The target is a PTS EIIB type-3 domain-containing protein from Chloroflexota.

Target sequence: MAEQKPFKVLIVCAMGMSSSLLENKTIEAGKNAGFEVQMNAITTPDVGRWDWQANWVDIVLVAPQVRYKRKSIAQAANPLGIIVQDIDVVTFGMVDGDKLFAQVRAALQARDSGTSVEALSGR

Starting binder: QSLEEIAARELDRFFDKHERGPKSEELIDKFVEIVRKYRDPSDYEALLRALKNFMDPEERERLARRLN

Here is the predicted structure of the unmutated complex.
Amino acid sequence: MAEQKPFKVLIVCAMGMSSSLLENKTIEAGKNAGFEVQMNAITTPDVGRWDWQANWVDIVLVAPQVRYKRKSIAQAANPLGIIVQDIDVVTFGMVDGDKLFAQVRAALQARDSGTSVEALSGR
Amino acid sequence: QSLEEIAARELDRFFDKHERGPKSEELIDKFVEIVRKYRDPSDYEALLRALKNFMDPEERERLARRLN
């Protein structure tokens, strides 16, 4: 398969929770589809002091338990071109890596399609 | 429309209503409510497994005690 740029993903999860199983399943879903997915996670105490420029990612996925912070995260990250989305509650509860990878892929495709349209128009 | 999808809508509303992260007791109370409201034996184990994915180990033990 032709090599693609890695999808860089950060999960924000609740303190005391592990997202490693969901991360591993999402990476595997990406691999099976021919994409490299790089995933890291931080918890709520870290997010307020997080250096988004130094730790740039394509997309931040917000776990359901920390959904109340999505707006503030987006205010910090969106200006740097970082997408911010909530993880669907069913996807999170079922640990559904296929659905989460599909969510990431769709978001990045929409971003890239908007960029391509602007480039084609030239103005 | 699976029982898991219906329960997820209740969890969506629960998570949407908190201006701060829910306290463990609030989360456990909500999960007990959901489990007891949806008592179809064929879905019980899958529902319980999905709900436990929202909890740390201490919360899981408390939920188990509340349901026994």
């Amino acid at each position: 398969m032709a090599e693609q740029k890695p999808f860089k993903v950060l999960i924000v999860c609740a303190m005391g929770m592990s997202s490693s199983l969901l991360e591993n399943k999402t990476i595997e879903a990406g691999k099976n589809a021919g994409f490299e997915v790089q995933m890291n996670a931080i918890t709520t105490p870290d997010v307020g002091r997080w250096d988004w420029q130094a730790n740039w990612v394509d997309i931040v996925l917000v776990a359901p338990q920390v959904r109340y912070k999505r707006k503030s995260i987006a205010q910090a990250a969106n200006p740097l071109g970082i997408i911010v989305q909530d993880i669907d509650v069913v996807t999170f509860g079922m640990v559904d890596g296929d659905k989460l990878f599909a969510q990431v892929r769709a978001a990045l495709q929409a971003r890239d399609s908007g960029t391509s349209v602007e480039a084609l128009s030239g103005r | 429309q699976s029982l898991e999808e219906i329960a997820a809508r209740e969890l969506d509303r629960f998570f949407d209503k908190h201006e701060r992260g829910p306290k463990s007791e609030e989360l456990i109370d909500k999960f007990v409510e959901i489990v007891r409201k949806y008592r179809d034996p064929s879905d019980y184990e899958a529902l319980l497994r999905a709900l436990k994915n929202f909890m740390d180990p201490e919360e899981r033990e408390r939920l188990a005690r509340r349901l026994n």

All structures and binding outcomes here are computed, and only experiments could confirm them.

## Round 1: Ala50Met

Binder Ala50, in helix 3, grazes target Gly93 and Met94. Is binding lost with Ala50Met?

No, predicted binding improves, and this variant becomes the incumbent, the design to beat. Met50 rests against target Gly93, where its longer side chain probably covers backbone that alanine hardly reaches.

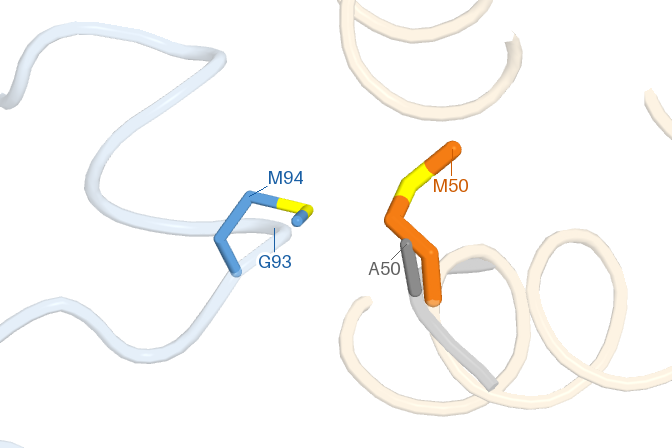
Ala50Met beside target Gly93 and Met94, with the old side chain gray, the new orange and target residues blue. Only one of the repeated predictions is pictured each time, with dashes for its possible hydrogen bonds; a bond that most other predictions lack is treated as absent in the text.

## Round 2: Glu19Trp, Met50Tyr, Met55Ile

Binder Met50 meets target Gly93, while loop residues Glu19 and Met55 skim target Tyr68 and Met17 respectively. How do Glu19Trp, Met50Tyr and Met55Ile affect the bound state?

It is greatly destabilised in the prediction. No reliable pose emerges, so no single replacement can be blamed.

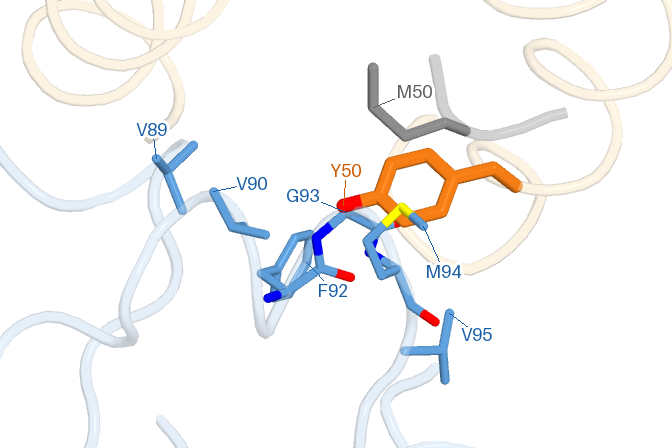
Met50Tyr overlaid on the incumbent's pose, near target Gly93 and Met94.

## Round 3: Glu19Asp

Binder Glu19 brushes target Tyr68. Is Glu19Asp worth pursuing?

Not for predicted binding, which hardly changes, so Glu19 stays. Aspartate keeps both the charge and the faint contact.

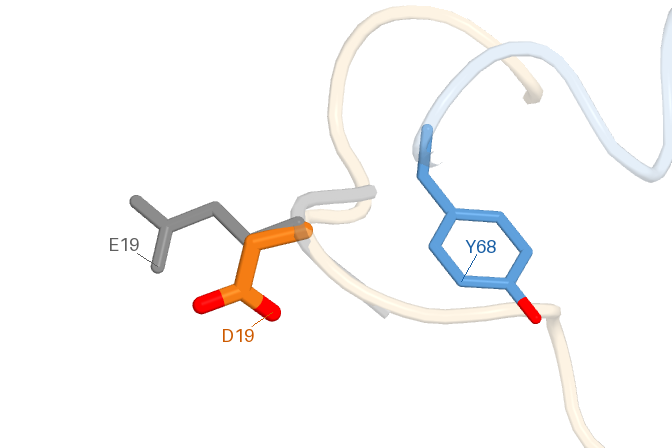
Glu19Asp beside target Tyr68.

## Round 4: Met55Phe

Binder Met55 just reaches target Met17. Is binding lost with Met55Phe?

Yes, predicted binding falls sharply. Phe55 also only grazes Met17. Despite new packing elsewhere, the binder loses contact with target Met94 and Val95, and its Phe54 loses a backbone hydrogen bond to target Gln65. The ring may shift how the binder sits.

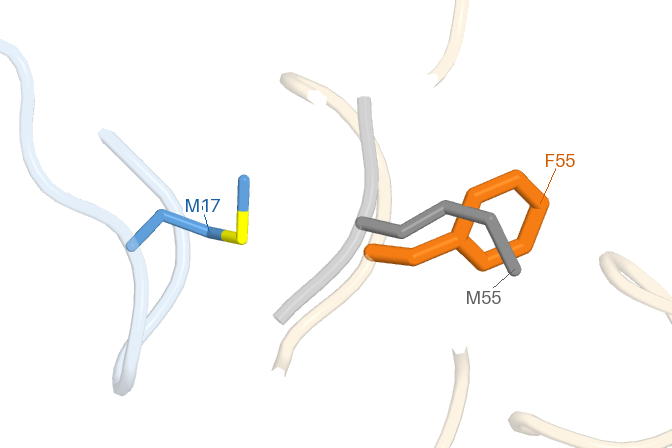
Met55Phe beside target Met17.

## Round 5: Phe15Glu

Binder Phe15, in helix 1, lies against target Pro64 and Gln65. What does Phe15Glu do to the bound state?

The modelled complex is severely destabilised, with no dependable pose. A carboxylate probably pays heavily for shedding water where the ring sat.

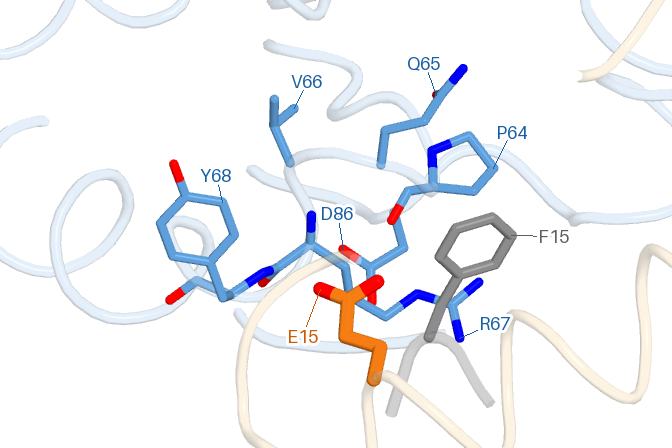
Phe15Glu overlaid on the incumbent's pose, near target Pro64 and Gln65.

## Round 6: Asp12Glu, Gly21Glu, Met50Ala

In binder helix 1, Asp12 touches target Val89 and holds target Arg67 by a salt bridge and backbone hydrogen bond. Binder Gly21, in a loop, skims target Gln65 and Tyr68, and Met50 covers target Gly93. Is Asp12Glu with Gly21Glu and Met50Ala worth pursuing?

No, it is predicted to bind far worse, and its placement is uncertain. Met50Ala undoes the earlier gain, and the longer Glu12 may fit poorly.

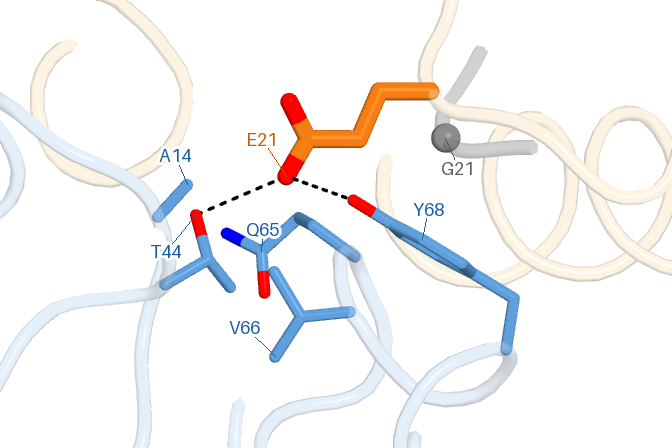
Gly21Glu near target Gln65 and Tyr68.

## Round 7: Phe15Ser

Binder Phe15 covers target Pro64 and Gln65. Is binding lost with Phe15Ser?

Yes, computed binding declines. Ser15 makes no lasting contact, and binder Asp12 loses its backbone hydrogen bond to target Arg67. Together with Phe15Glu, this suggests that removing the ring hurts and adding negative charge hurts more.

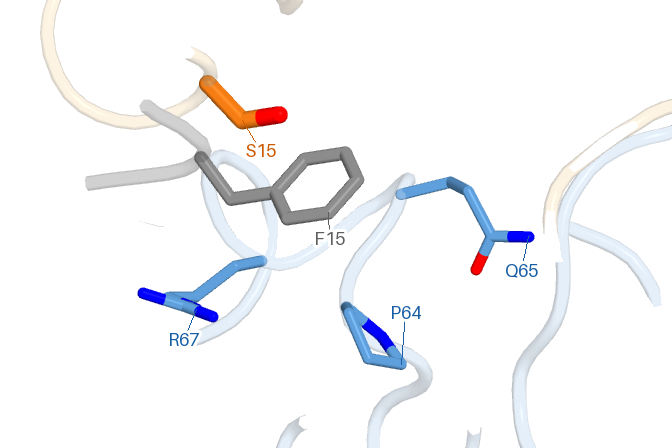
Phe15Ser near target Pro64, Gln65 and Arg67.

## Round 8: Asp12Tyr, Asp16Glu, Glu19Trp

Binder Asp12 and Asp16 pair with target Arg67 from helix 1, Asp16 also pairs with target Arg123, and Glu19 brushes target Tyr68. How do Asp12Tyr, Asp16Glu and Glu19Trp affect the bound state?

It is predicted to be much less stable. No trustworthy pose results, though disrupted salt bridges are a plausible cause.

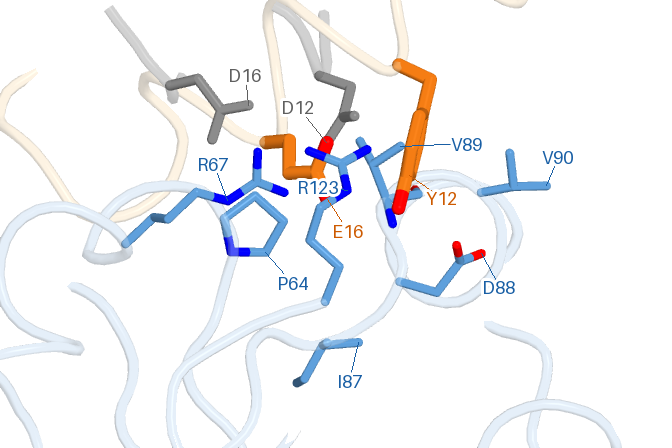
Asp12Tyr and Asp16Glu overlaid on the incumbent's pose, near target Arg67 and Arg123.

## Round 9: Phe15Met, Asp16Lys, Phe54Arg

Binder Phe15 meets target Pro64 and Gln65, and Asp16 pairs with target arginines. Binder Phe54, in helix 3, nestles among target Pro64, Val89, Phe92 and Gly93. Is Phe15Met with Asp16Lys and Phe54Arg worth pursuing?

No, expected binding is far weaker, and the pose is unresolved. Lys16 may repel the arginines, while Arg54 brings charge into a nonpolar patch.

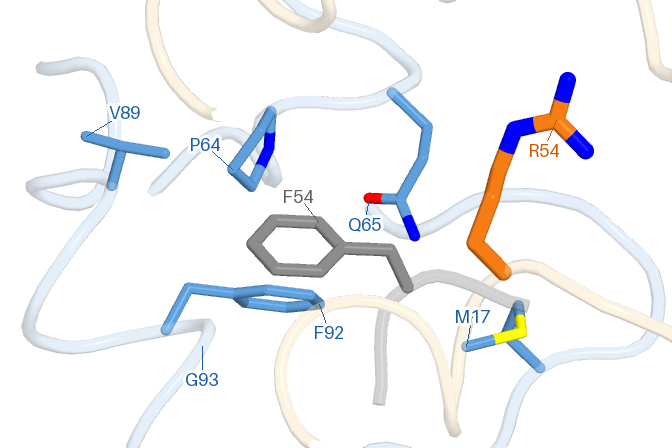
Phe54Arg overlaid on the incumbent's pose, near target Pro64, Val89 and Phe92.

## Round 10: Glu5Ile

Binder Glu5, in helix 1, grazes target Val90. Is binding lost with Glu5Ile?

No, predicted binding is preserved, and the incumbent stays. Ile5 finds no steady partner, suggesting a peripheral position, although binder Asn53 slips off target Val95.

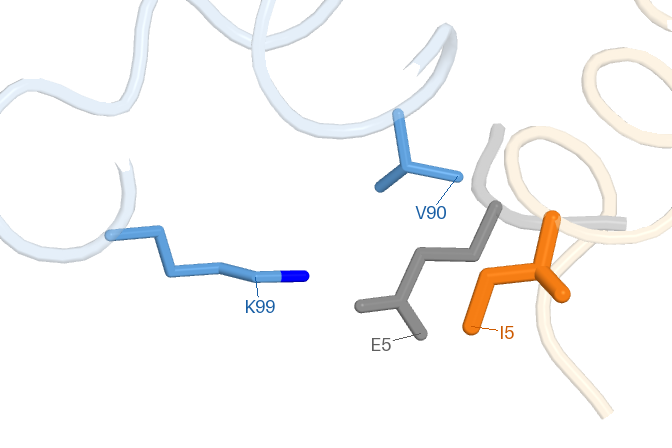
Glu5Ile near target Val90 and Lys99.

## Round 11: Glu4Ile, Arg9Phe, Gly21Tyr

In binder helix 1, Glu4 touches target Met94, and Arg9 pairs with target Asp88 while leaning on Val90. Binder Gly21 skims target Gln65 and Tyr68. How would you characterise the impact of Glu4Ile, Arg9Phe and Gly21Tyr?

The computed bound state is greatly destabilised. Without a credible pose, the lost salt bridge and added bulk are only suspects.

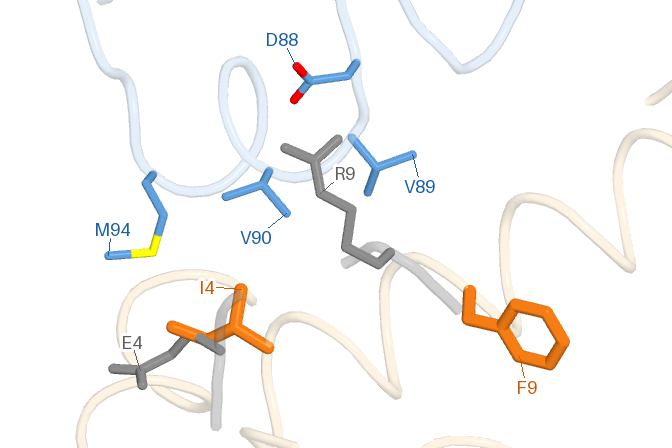
Glu4Ile and Arg9Phe near target Asp88, Val90 and Met94.

## Round 12: Ala8Leu, Arg9Leu, Asn53Phe

Binder Ala8 and Arg9 touch target Val90, and Arg9 pairs with target Asp88. Binder Asn53, in helix 3, hydrogen-bonds to target Gly93's backbone and touches Val95. Is Ala8Leu with Arg9Leu and Asn53Phe worth pursuing?

No, predicted binding is far worse. Leu8 packs broadly, and Phe53 reaches target Phe92 and Val95, taking over binder Phe54's hydrogen bond to target Gln65. The Asp88 salt bridge and Gly93 hydrogen bond disappear, and extra packing apparently cannot compensate.

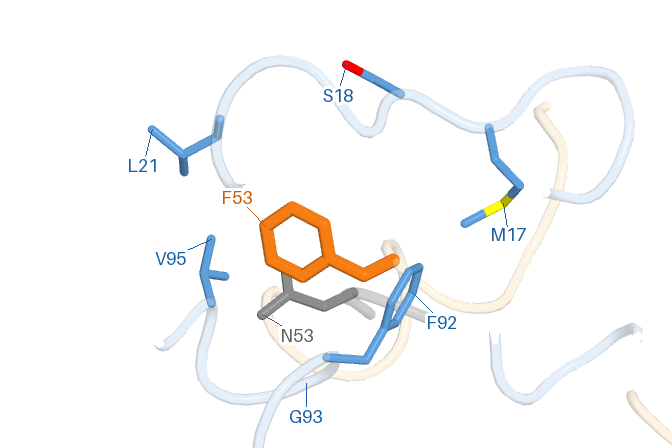
Asn53Phe near target Phe92, Gly93 and Val95.

## Round 13: Asp12Asn, Asn53His, Phe54Leu

Binder Asp12, Asn53 and Phe54 engage target Arg67, Gly93 and the Phe92 patch respectively. Is binding lost with Asp12Asn, Asn53His and Phe54Leu?

No, modelled binding holds, and the incumbent stays. Asn12 hydrogen-bonds to target Arg67, Asp88 and Val89, His53 bonds backbone to backbone with target Gly93, and Leu54 touches target Pro64 and Gly93. These may offset the lost salt bridge and lost packing elsewhere.

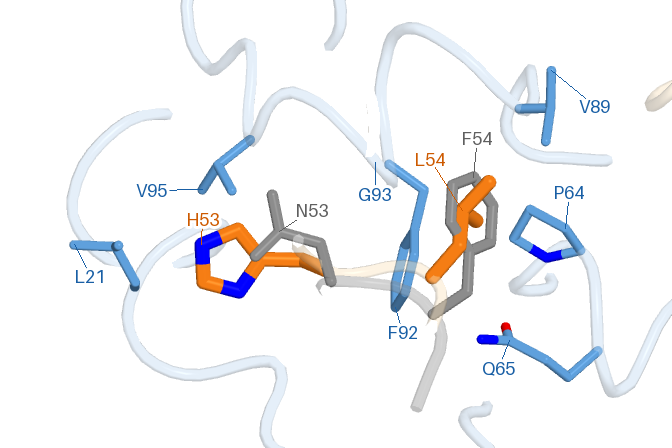
Phe54Leu and Asn53His near target Pro64, Gly93 and Val95.

## Round 14: Gly21Glu, Arg36Gln, Phe54Leu

Binder Gly21 skims target Gln65 and Tyr68, Arg36 in binder helix 2 has no steady target contact, and Phe54 fills the target's Phe92 patch. How do Gly21Glu, Arg36Gln and Phe54Leu affect the bound state?

It is greatly stabilised in the prediction, and all three join Met50 in the new incumbent. Glu21 lies against target Tyr68. Leu54 keeps target Phe92, Gly93 and the Gln65 hydrogen bond, while binder Asp12 gains a hydrogen bond to target Val89's backbone and Phe15 gains packing there. Smaller leucine may let helix 1 settle closer, but this round isolates no replacement.

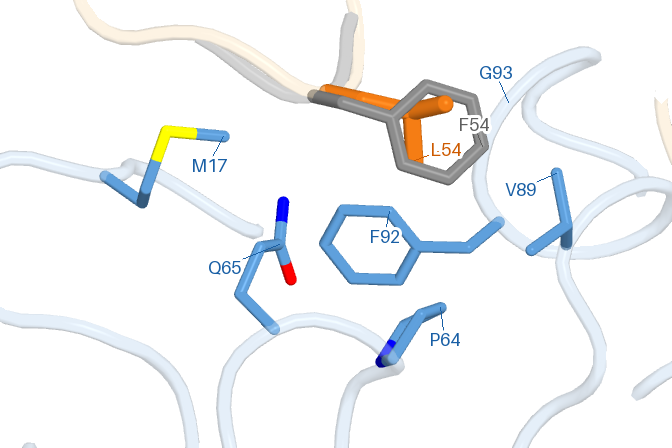
Phe54Leu near target Gln65, Val89, Phe92 and Gly93.

## Round 15: Arg20Gly

Binder loop residue Arg20 brushes target Tyr68. Is Arg20Gly worth pursuing?

Not for computed binding, which is about the same, so Arg20 stays. Glycine still brushes Tyr68, suggesting the side chain contributes little.

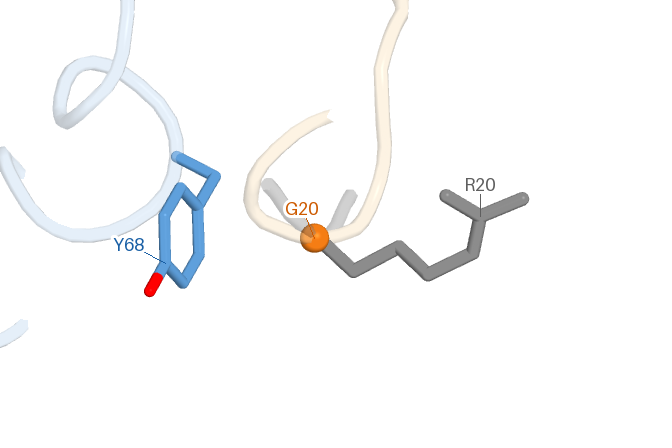
Arg20Gly beside target Tyr68.

## Round 16: Arg20Gly, Asp56Asn, Leu63Val

In the binder's loops, Arg20 grazes target Tyr68, and Asp56 target Gly16 and Met17. Binder Leu63, in helix 4, lacks steady target contact. Is binding lost with Arg20Gly, Asp56Asn and Leu63Val?

Yes, predicted binding declines. Asn56 grazes only Met17, and binder Asp16 nears the like-charged target Asp86. Since Arg20Gly alone is neutral, its companions or the combination probably bear the cost.

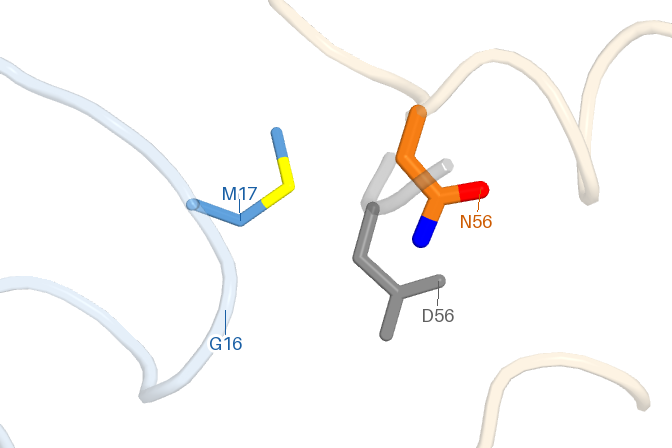
Asp56Asn near target Gly16 and Met17.

## Round 17: Arg20Gly, Ala46Ile, Arg49Gly

Binder Arg20 skims target Tyr68. In binder helix 3, Ala46 has no lasting target contact and Arg49 grazes target Gly93. What do Arg20Gly, Ala46Ile and Arg49Gly do to the bound state?

The modelled complex is strongly destabilised. Binder Ala8 leaves target Val89 and Val90, and Met50 leaves target Gly93. Glycine and branched isoleucine may unsettle helix 3.

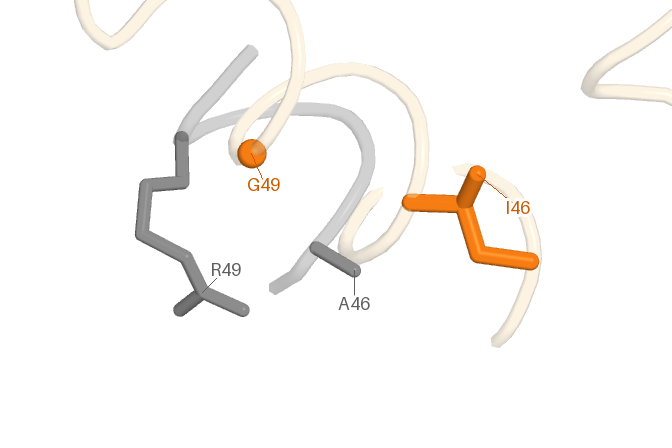
Arg49Gly and Ala46Ile, with no target residue close enough to draw.

## Round 18: Leu54Phe

Binder Leu54 touches target Phe92 and Gly93 and hydrogen-bonds to Gln65. Is Leu54Phe worth pursuing?

No, it is predicted to bind worse. The ring regains target Pro64 and Val89, but binder Asp12 and Phe15 lose their added Val89 contacts. Leucine thus helps in this background, probably by leaving room for helix 1.

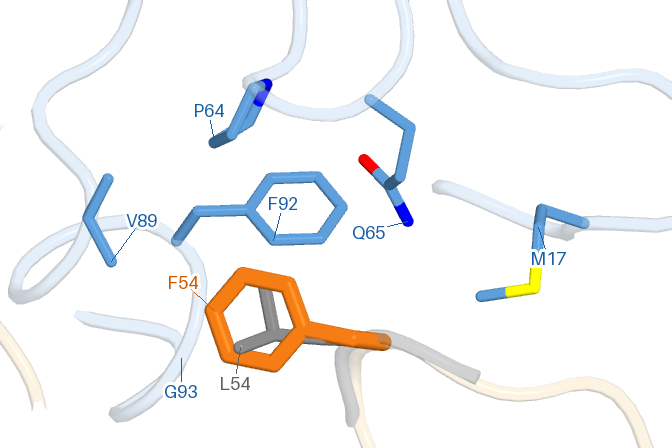
Leu54Phe near target Pro64, Val89 and Phe92.

## Round 19: Leu11Ala, Arg20Ser, Met50Ala

Binder Leu11, in helix 1, presses on target Val89, Arg20 brushes target Tyr68, and Met50 covers target Gly93 and Met94. Is binding lost with Leu11Ala, Arg20Ser and Met50Ala?

Yes, predicted binding drops steeply. Ala11 loses contact, Ala50 scarcely reaches, and binder Asp12 loses hydrogen bonds to target Arg67 and Val89. Hydrophobic packing may support those bonds.

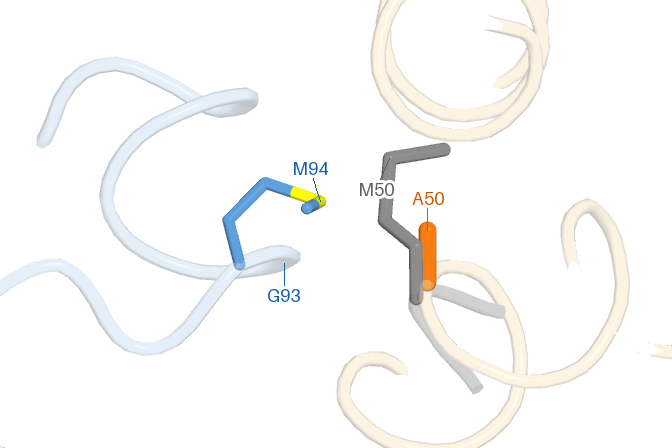
Met50Ala near target Gly93 and Met94.

## What the target wants

The best predicted design comes from round 14. It carries Gly21Glu, Arg36Gln, Ala50Met and Phe54Leu, and is expected to bind far better than the start, through a confidently modelled interface.

Final binder: QSLEEIAARELDRFFDKHEREPKSEELIDKFVEIVQKYRDPSDYEALLRMLKNLMDPEERERLARRLN

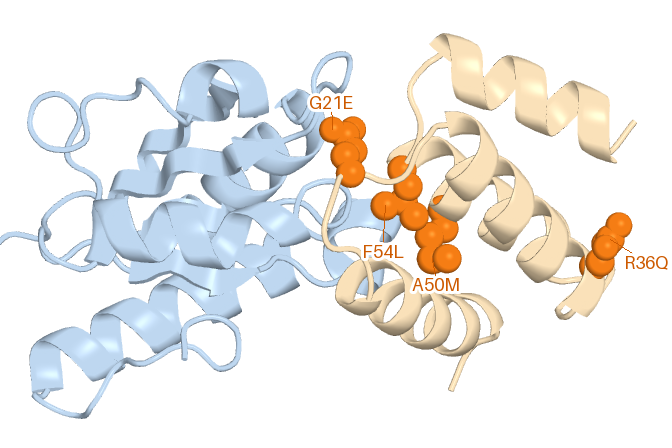
The final complex, with the target pale blue, the binder pale orange and side chains changed from the start as orange spheres.

In binder helix 1, the predictions favor acidic Asp12 and Asp16 facing target Arg67, nonpolar Ala8 and Leu11 against target Val89, and aromatic Phe15 over target Pro64 and Gln65. In helix 3, they favor long, flexible Met50 over target Gly93 and Met94, a hydrogen bond from position 53 to Gly93's backbone, and leucine over phenylalanine at 54. Binder Glu4 and Glu21 touch target Met94 and Tyr68 respectively, though their separate value is untested.

The predictions disfavor serine or glutamate at binder position 15 and phenylalanine at 55. Combined replacements also argue, less firmly, against positive charge at 16 or 54, glycine within helix 3, and trading polar contacts for hydrophobic bulk.